Client: The target is dynein light chain from Meloidogyne graminicola: MTTKMIGNKKITILNSDMSKEMETEAIDCAFLAVIKHTNKLEIANYIQDKFDNKYGKYWCCIVGPPTFASTVRYKPNHHICFNLDQLCILLYKTH

The starting design is a 93-residue minibinder: SKISPKKAKRLVGGLLKIIPNPGTSAKGKKRAARIAIKVLRDVLKDHQDLKQAIKDMISLAIVRFEEVAETGKPSPSVFRLARTAVELAVAQQ

The predicted pose of the binder on its target:
Amino acid sequence: MTTKMIGNKKITILNSDMSKEMETEAIDCAFLAVIKHTNKLEIANYIQDKFDNKYGKYWCCIVGPPTFASTVRYKPNHHICFNLDQLCILLYKTH
Amino acid sequence: SKISPKKAKRLVGGLLKIIPNPGTSAKGKKRAARIAIKVLRDVLKDHQDLKQAIKDMISLAIVRFEEVAETGKPSPSVFRLARTAVELAVAQQ
């Protein structure tokens, strides 16, 4: 578990098997998403669309409050769950 | 004197052309990144009235330039983040 402050935003990586390059992209896409959108569905769609375009389909992105738990099956090395302030973001590739 | 957001955009824009250029040495890329960091830090210092979202984007851009300054290798995201950050700062002013 890795916690970092960037400006006033707190980022905590809860679980990841992604490469460092993919982790960086996930965090950067999340920053862009929350600047462009306040609605959680729009944030999730933004991140999913960027990952589908950059890394190929099909990605799933779930955005919720930091209390949610999940079990999902995912392609190895294509999974991250992280907090960005009050949001918990789960991002993974299905296959 | 205080750096204007327009001057910061122009300076960062020029540095974003130098860093990806294959003719620029690793030392040249690191030096350009350090200049970008100073420019962006000056924007944060001189324009504390910027919206917090814009300041957070500038802070992320600084982190990505710090990686370039350390490694001499641009991350794929630094160009979009840095350009977005300075454009938002200009638009607010």

What does the site look like?

Consultant: It is largely helical. The target's Phe31, Leu32 and Ile35 form a hydrophobic patch beside Thr24 and the acidic Glu25 and Asp28. Nearby, its strand residues Ile6 and Lys9 flank a short loop of Gly7 and Asn8. The binder meets this surface with helices 3 and 4. The structures and every shift in binding are computed predictions, with no measurement to confirm them. Each step is compared with the incumbent, the best design so far.

Client: The first step is Q52A. The binder's Gln52, on helix 3, rests against the target's Asn8 and hydrogen-bonds to it. How does alanine fare?

Consultant: The variant is expected to be a much weaker binder. Ala52 has no lasting contact with the target, probably because a methyl group can neither reach the loop nor form a hydrogen bond. The binder's Arg80 also moves away from the target's like-charged Lys50.

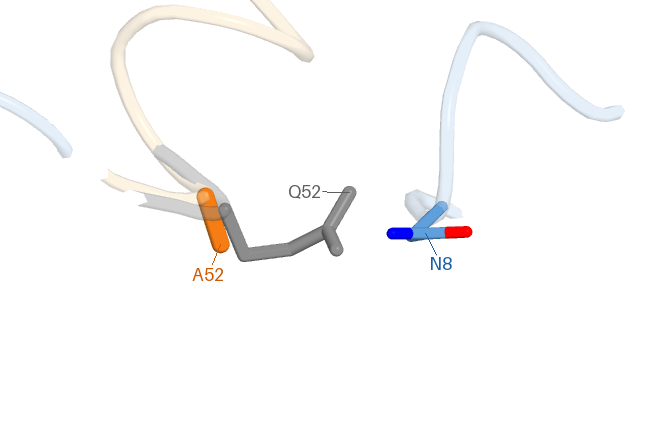
Q52A beside the target's Asn8, with the old side chain in gray, the new one in orange and target residues in blue. Throughout, dashed lines are the polar contacts of just the one model drawn; some don't hold up in repeat predictions, and the text doesn't count them.

Client: On helix 4, the binder's Leu81 lies against the target's Asp28 and Leu32. What does L81Y do?

Consultant: Predicted binding is far weaker. No reliable arrangement of the complex emerges, so there are no new contacts to describe. Tyrosine's ring may be too bulky for the space against the target helix.

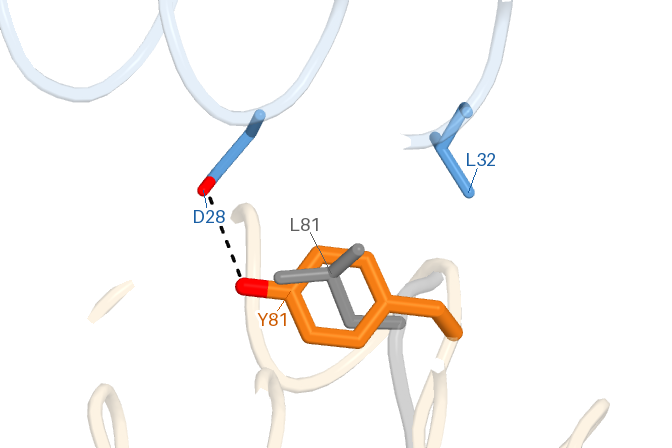
L81Y with the target's Asp28 and Leu32.

Client: And L81K, which replaces the same leucine with a positive side chain near the target's Asp28?

Consultant: This too is expected to be a much weaker binder, and its placement is uncertain. A salt bridge looks possible on paper, but burying a charge beside the target's Leu32 may cost more than the pairing returns.

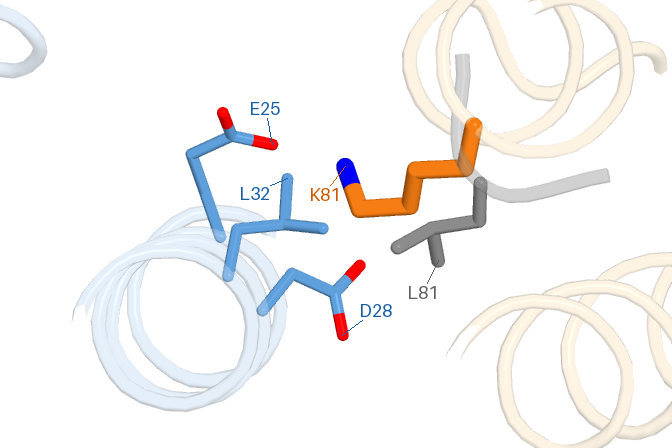
L81K with the target's Glu25, Asp28 and Leu32.

Client: Q52M keeps a long side chain but removes the amide that bonds to the target's Asn8. What follows?

Consultant: A weaker binder is expected. Met52 still leans on Asn8, without the hydrogen bond. The setback is smaller than with alanine, which suggests that the touch and the polar bond each contribute.

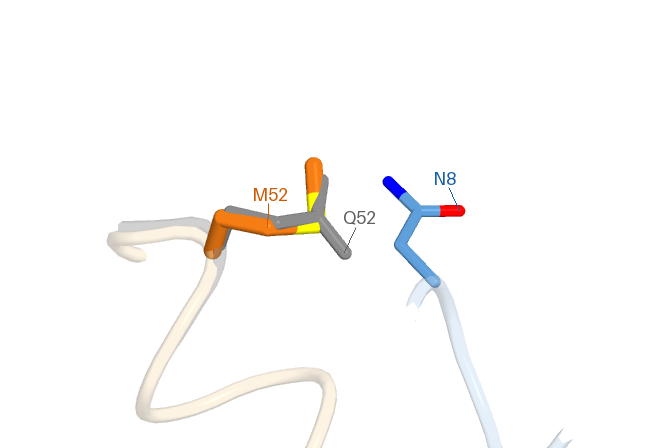
Q52M next to the target's Asn8.

Client: The binder's Arg64, on helix 3, touches the target's Thr24 and forms a salt bridge with its Asp28. How about R64H?

Consultant: That is expected to bind much more weakly. His64 hydrogen-bonds to Asp28, but the salt bridge and the Thr24 contact are gone. Elsewhere, the binder's Ala53 meets the target's Ile35, while its Gln52 loses the bond to Asn8 and its Ser77 no longer nestles against Asp28. A shorter, mostly neutral histidine probably cannot replace arginine's reach and charge.

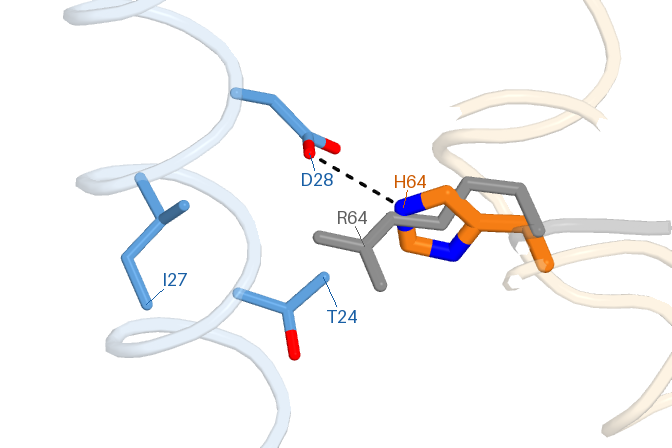
R64H with the target's Thr24, Ile27 and Asp28.

Client: In the incumbent, Ala53 on helix 3 only grazes the target's Ile35. What happens with A53H?

Consultant: Expected binding is about the same, so the change is not kept. His53 rests on Ile35 and hydrogen-bonds to the target's Lys9, and the binder's Arg80 again leaves the target's Lys50. These contacts do not explain the lack of gain, though the cost of stripping water from histidine might offset them.

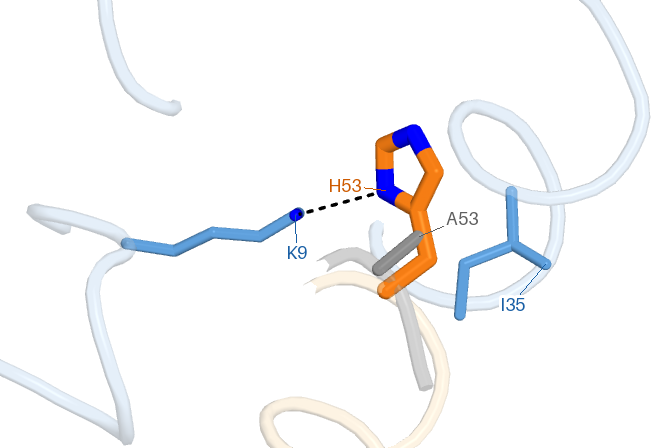
A53H with the target's Lys9 and Ile35.

Client: The binder's Asp56, on helix 3, sits against the target's Gly7, Asn8 and Lys9, with a hydrogen bond to the Asn8 backbone and a salt bridge to Lys9. What about D56H?

Consultant: The prediction is a much weaker binder, with no trustworthy bound structure. Histidine removes the negative charge that pairs with Lys9, and its ring may crowd the loop.

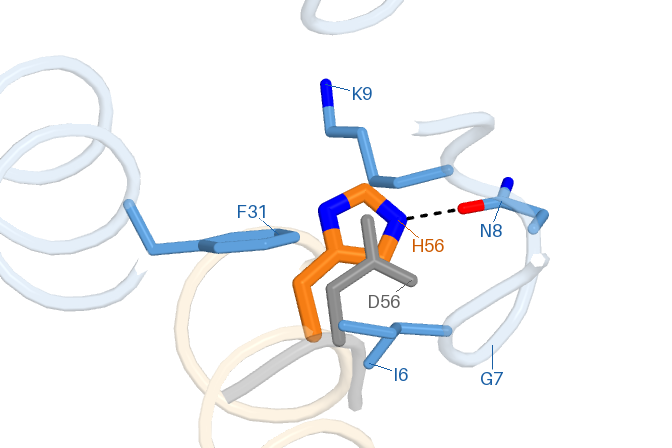
D56H with the target's Ile6, Gly7, Asn8, Lys9 and Phe31.

Client: D56G takes that loop-contacting side chain away altogether. How does it compare with the incumbent?

Consultant: It is also expected to bind far more weakly, and it cannot be placed with confidence. Since crowding cannot account for glycine, the missing carboxylate is the likelier common cause. Glycine may loosen helix 3 as well.

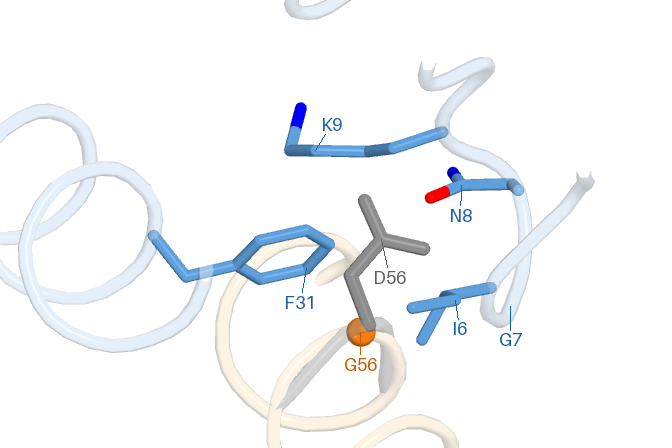
D56G with the target's Ile6, Gly7, Asn8, Lys9 and Phe31.

Client: Q52S puts a small polar group where glutamine bonds to the target's Asn8. What is the result?

Consultant: It is expected to be a weaker binder. Ser52 only brushes Asn8. Its hydroxyl can form hydrogen bonds, but it apparently sits too close to the binder's backbone to make this one.

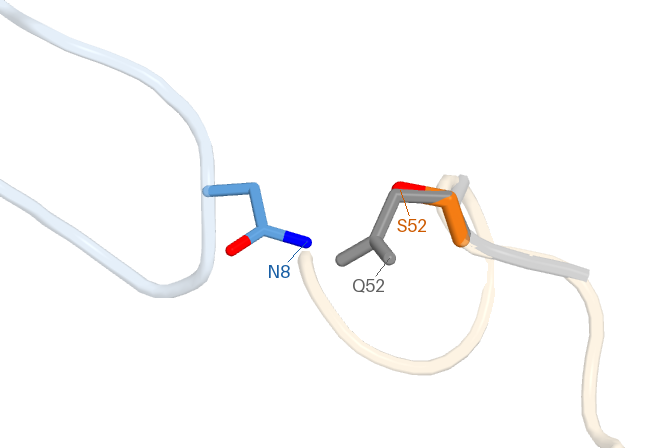
Q52S beside the target's Asn8.

Client: The binder's Thr84, on helix 4, touches the target's Leu32. What does T84K give?

Consultant: Predicted binding weakens. Lys84 finds no stable partner on the target, and although the binder's Ala53 gains contact with the target's Ile35, its Gln52 loses the bond to Asn8. Compact threonine probably covers a hydrophobic leucine better than a flexible, charged chain that favors water.

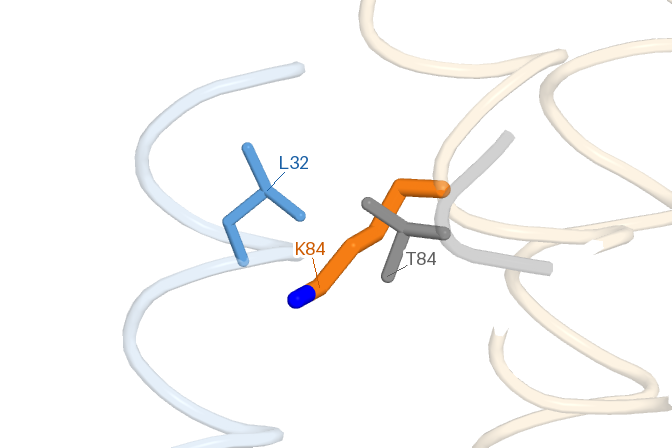
T84K with the target's Leu32.

Client: What about Q52T, a branched polar residue in place of the glutamine at the target's Asn8?

Consultant: The expectation is a weaker binder. Thr52 keeps contact with Asn8 but makes no hydrogen bond. As with methionine, touching the loop seems to be only part of glutamine's job.

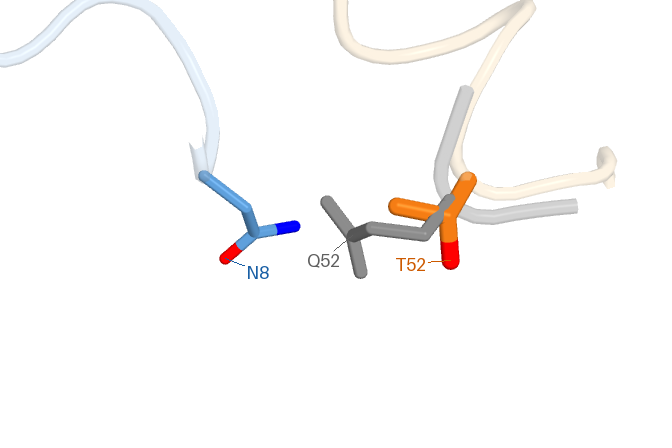
Q52T next to the target's Asn8.

Client: The binder's Leu60, on helix 3, fits among the target's Ile6, Asp28 and Phe31. How does L60M do?

Consultant: It is expected to bind more weakly. Met60 retains Ile6 and Phe31 but loses Asp28. Both side chains are hydrophobic, so the difference probably lies in shape, with unbranched methionine filling the space less well.

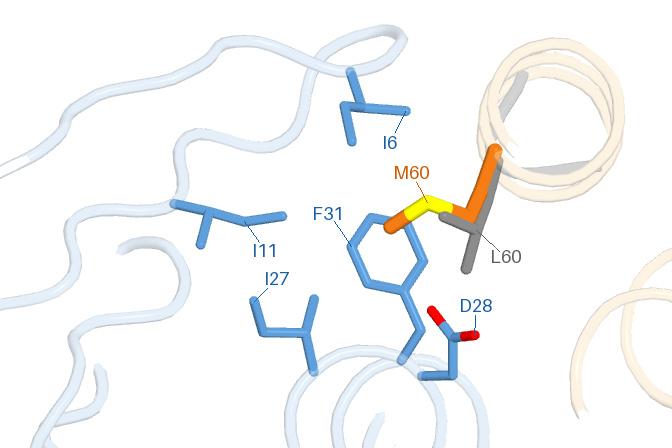
L60M with the target's Ile6, Ile11, Ile27, Asp28 and Phe31.

Client: And L60V, a shorter branched side chain where leucine meets those same target residues?

Consultant: A much weaker binder is expected, and the modelled complex is too uncertain to read. Valine may be too short to span the target's Ile6 and Phe31, and it is less favorable in a helix.

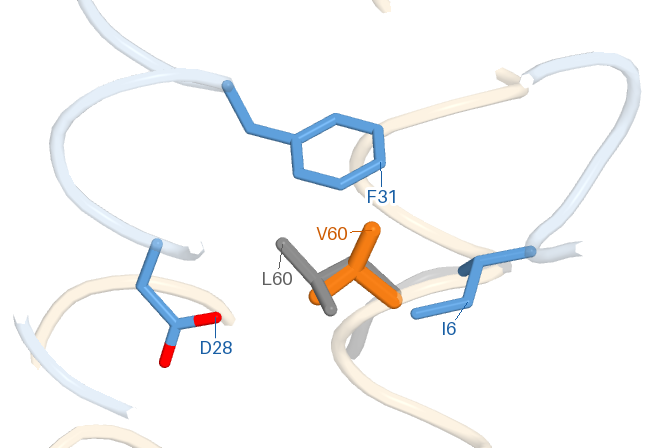
L60V with the target's Ile6, Asp28 and Phe31.

Client: Q52N keeps the amide that glutamine presents to the target's Asn8, on a chain one carbon shorter. What happens?

Consultant: Binding is predicted to be weaker. The binder's Asn52 scarcely reaches the target's Asn8, and the hydrogen bond is absent. The amide seems to need glutamine's length to be useful.

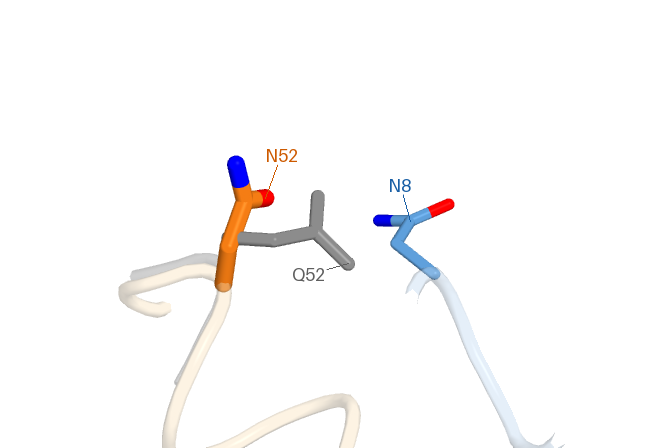
Q52N beside the target's Asn8.

Client: L81V shortens the helix 4 leucine that touches the target's Asp28 and Leu32. How does that step fare?

Consultant: It is expected to be a stronger binder and becomes the incumbent. Val81 keeps Asp28 but gives up Leu32 in this model, while the binder's Ala53 and Leu88 both settle against the target's Ile35. A smaller side chain may let the helices seat more closely, which would also fit the poor showing of the longer tyrosine and lysine.

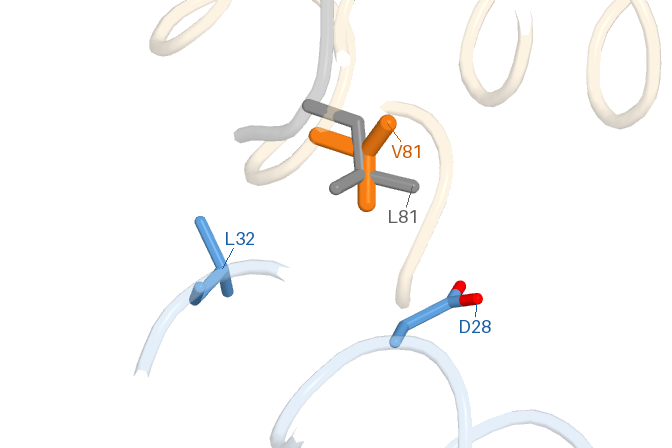
L81V with the target's Asp28 and Leu32.

Client: With L81V carried forward, R64V replaces the arginine that touches the target's Thr24 and pairs with its Asp28. What is the outcome?

Consultant: Expected binding is far weaker, and no dependable docked arrangement appears. Valine has neither length nor charge. Taken with histidine, this points to the salt bridge as an important anchor.

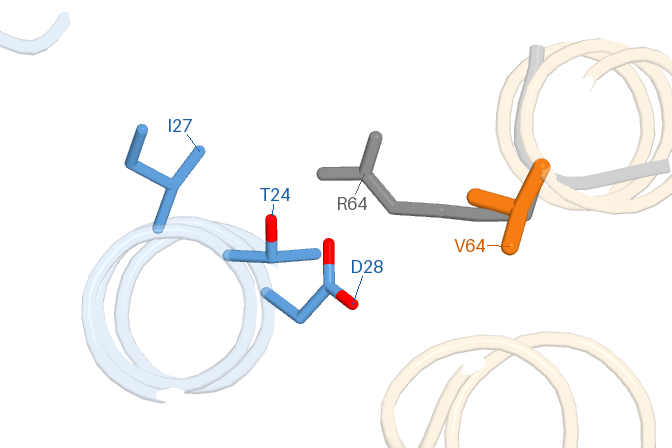
R64V with the target's Thr24, Ile27 and Asp28.

Client: L60F puts an aromatic ring where leucine contacts the target's Ile6, Asp28 and Phe31. What does that do?

Consultant: The variant is expected to be a much weaker binder, with its position on the target unresolved. The rigid ring probably overfills the space. Smaller, larger and more flexible replacements all fall short, suggesting a close fit around leucine.

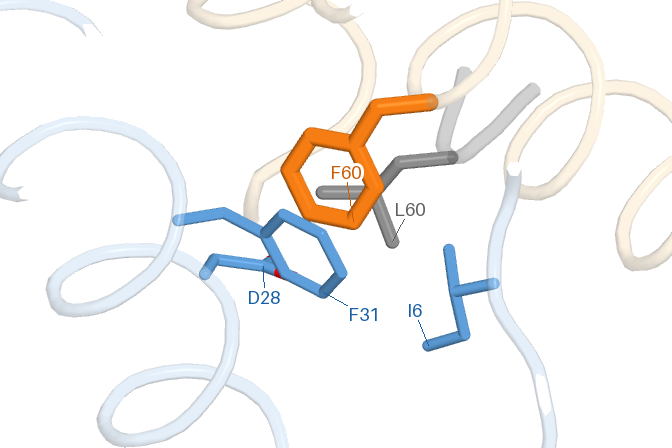
L60F with the target's Ile6, Asp28 and Phe31.

Client: The binder's Val78, on helix 4, has no consistent contact with the target. What about V78M?

Consultant: A stronger binder is expected, and the change joins L81V in the incumbent. Met78 itself only skims the target's Asp28. Next door, the binder's Ser77 gains hydrogen bonding to the target's Glu25, including a backbone bond, while the binder's Arg80 loses a salt bridge that it made with Glu25 in the previous incumbent. The benefit may be indirect, through a shift in how this end of helix 4 sits.

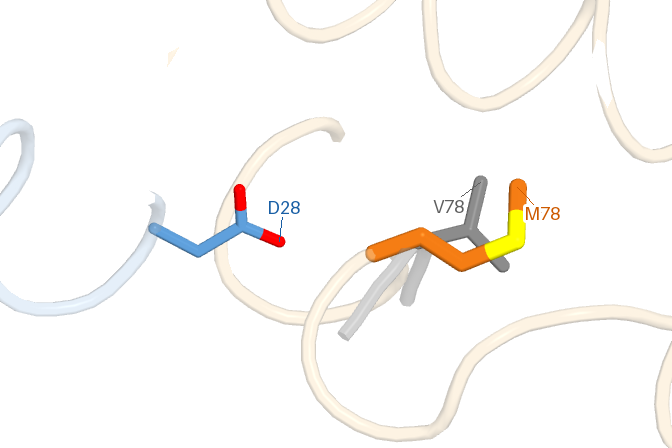
V78M beside the target's Asp28.

Client: Which design ranks highest overall?

Consultant: L81V/V78M, which is expected to be a much stronger binder than the start and has a confidently predicted interface: SKISPKKAKRLVGGLLKIIPNPGTSAKGKKRAARIAIKVLRDVLKDHQDLKQAIKDMISLAIVRFEEVAETGKPSPSMFRVARTAVELAVAQQ

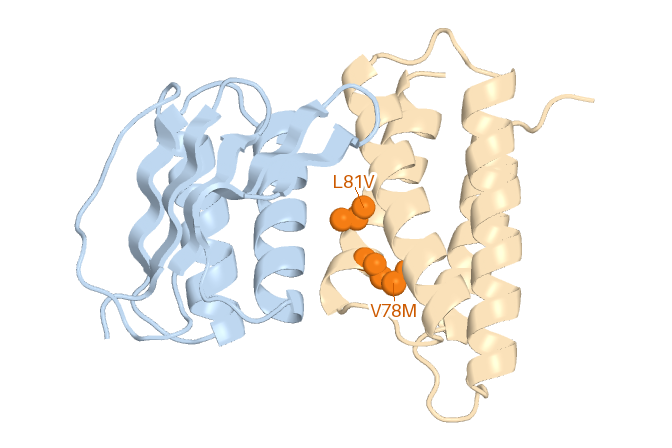
The whole final complex, with the target in pale blue, the binder in pale orange and the L81V/V78M side chains as orange spheres.

Client: What does this target want from a binder?

Consultant: The predictions favor a fitted hydrophobic center with polar anchors on either side. On binder helix 3, Leu60 supplies the preferred shape for the target's Ile6 and Phe31. Asp56 offers a carboxylate to the target's Lys9 and Asn8 backbone, Gln52 an amide long enough to reach Asn8, and Arg64 a long positive side chain for Asp28. The binder's Met57 covers the hydrophobic patch and its Ser59 meets Ile6, though neither is varied here.

On helix 4, the predictions favor compact, nonpolar valine at 81, which touches both the target's Asp28 and Leu32 in the final model, along with threonine over lysine at 84 and methionine over valine at the peripheral position 78. The binder's Ser77 bonds to the target's Glu25 and Asp28, and its Leu88 joins Ala53 against the target's Ile35.

They argue against removing the charges at binder positions 56 and 64, shortening or dropping the amide at 52, reshaping Leu60, or putting a bulky or charged residue at 81. Added contacts alone, as with histidine at 53, need not strengthen predicted binding.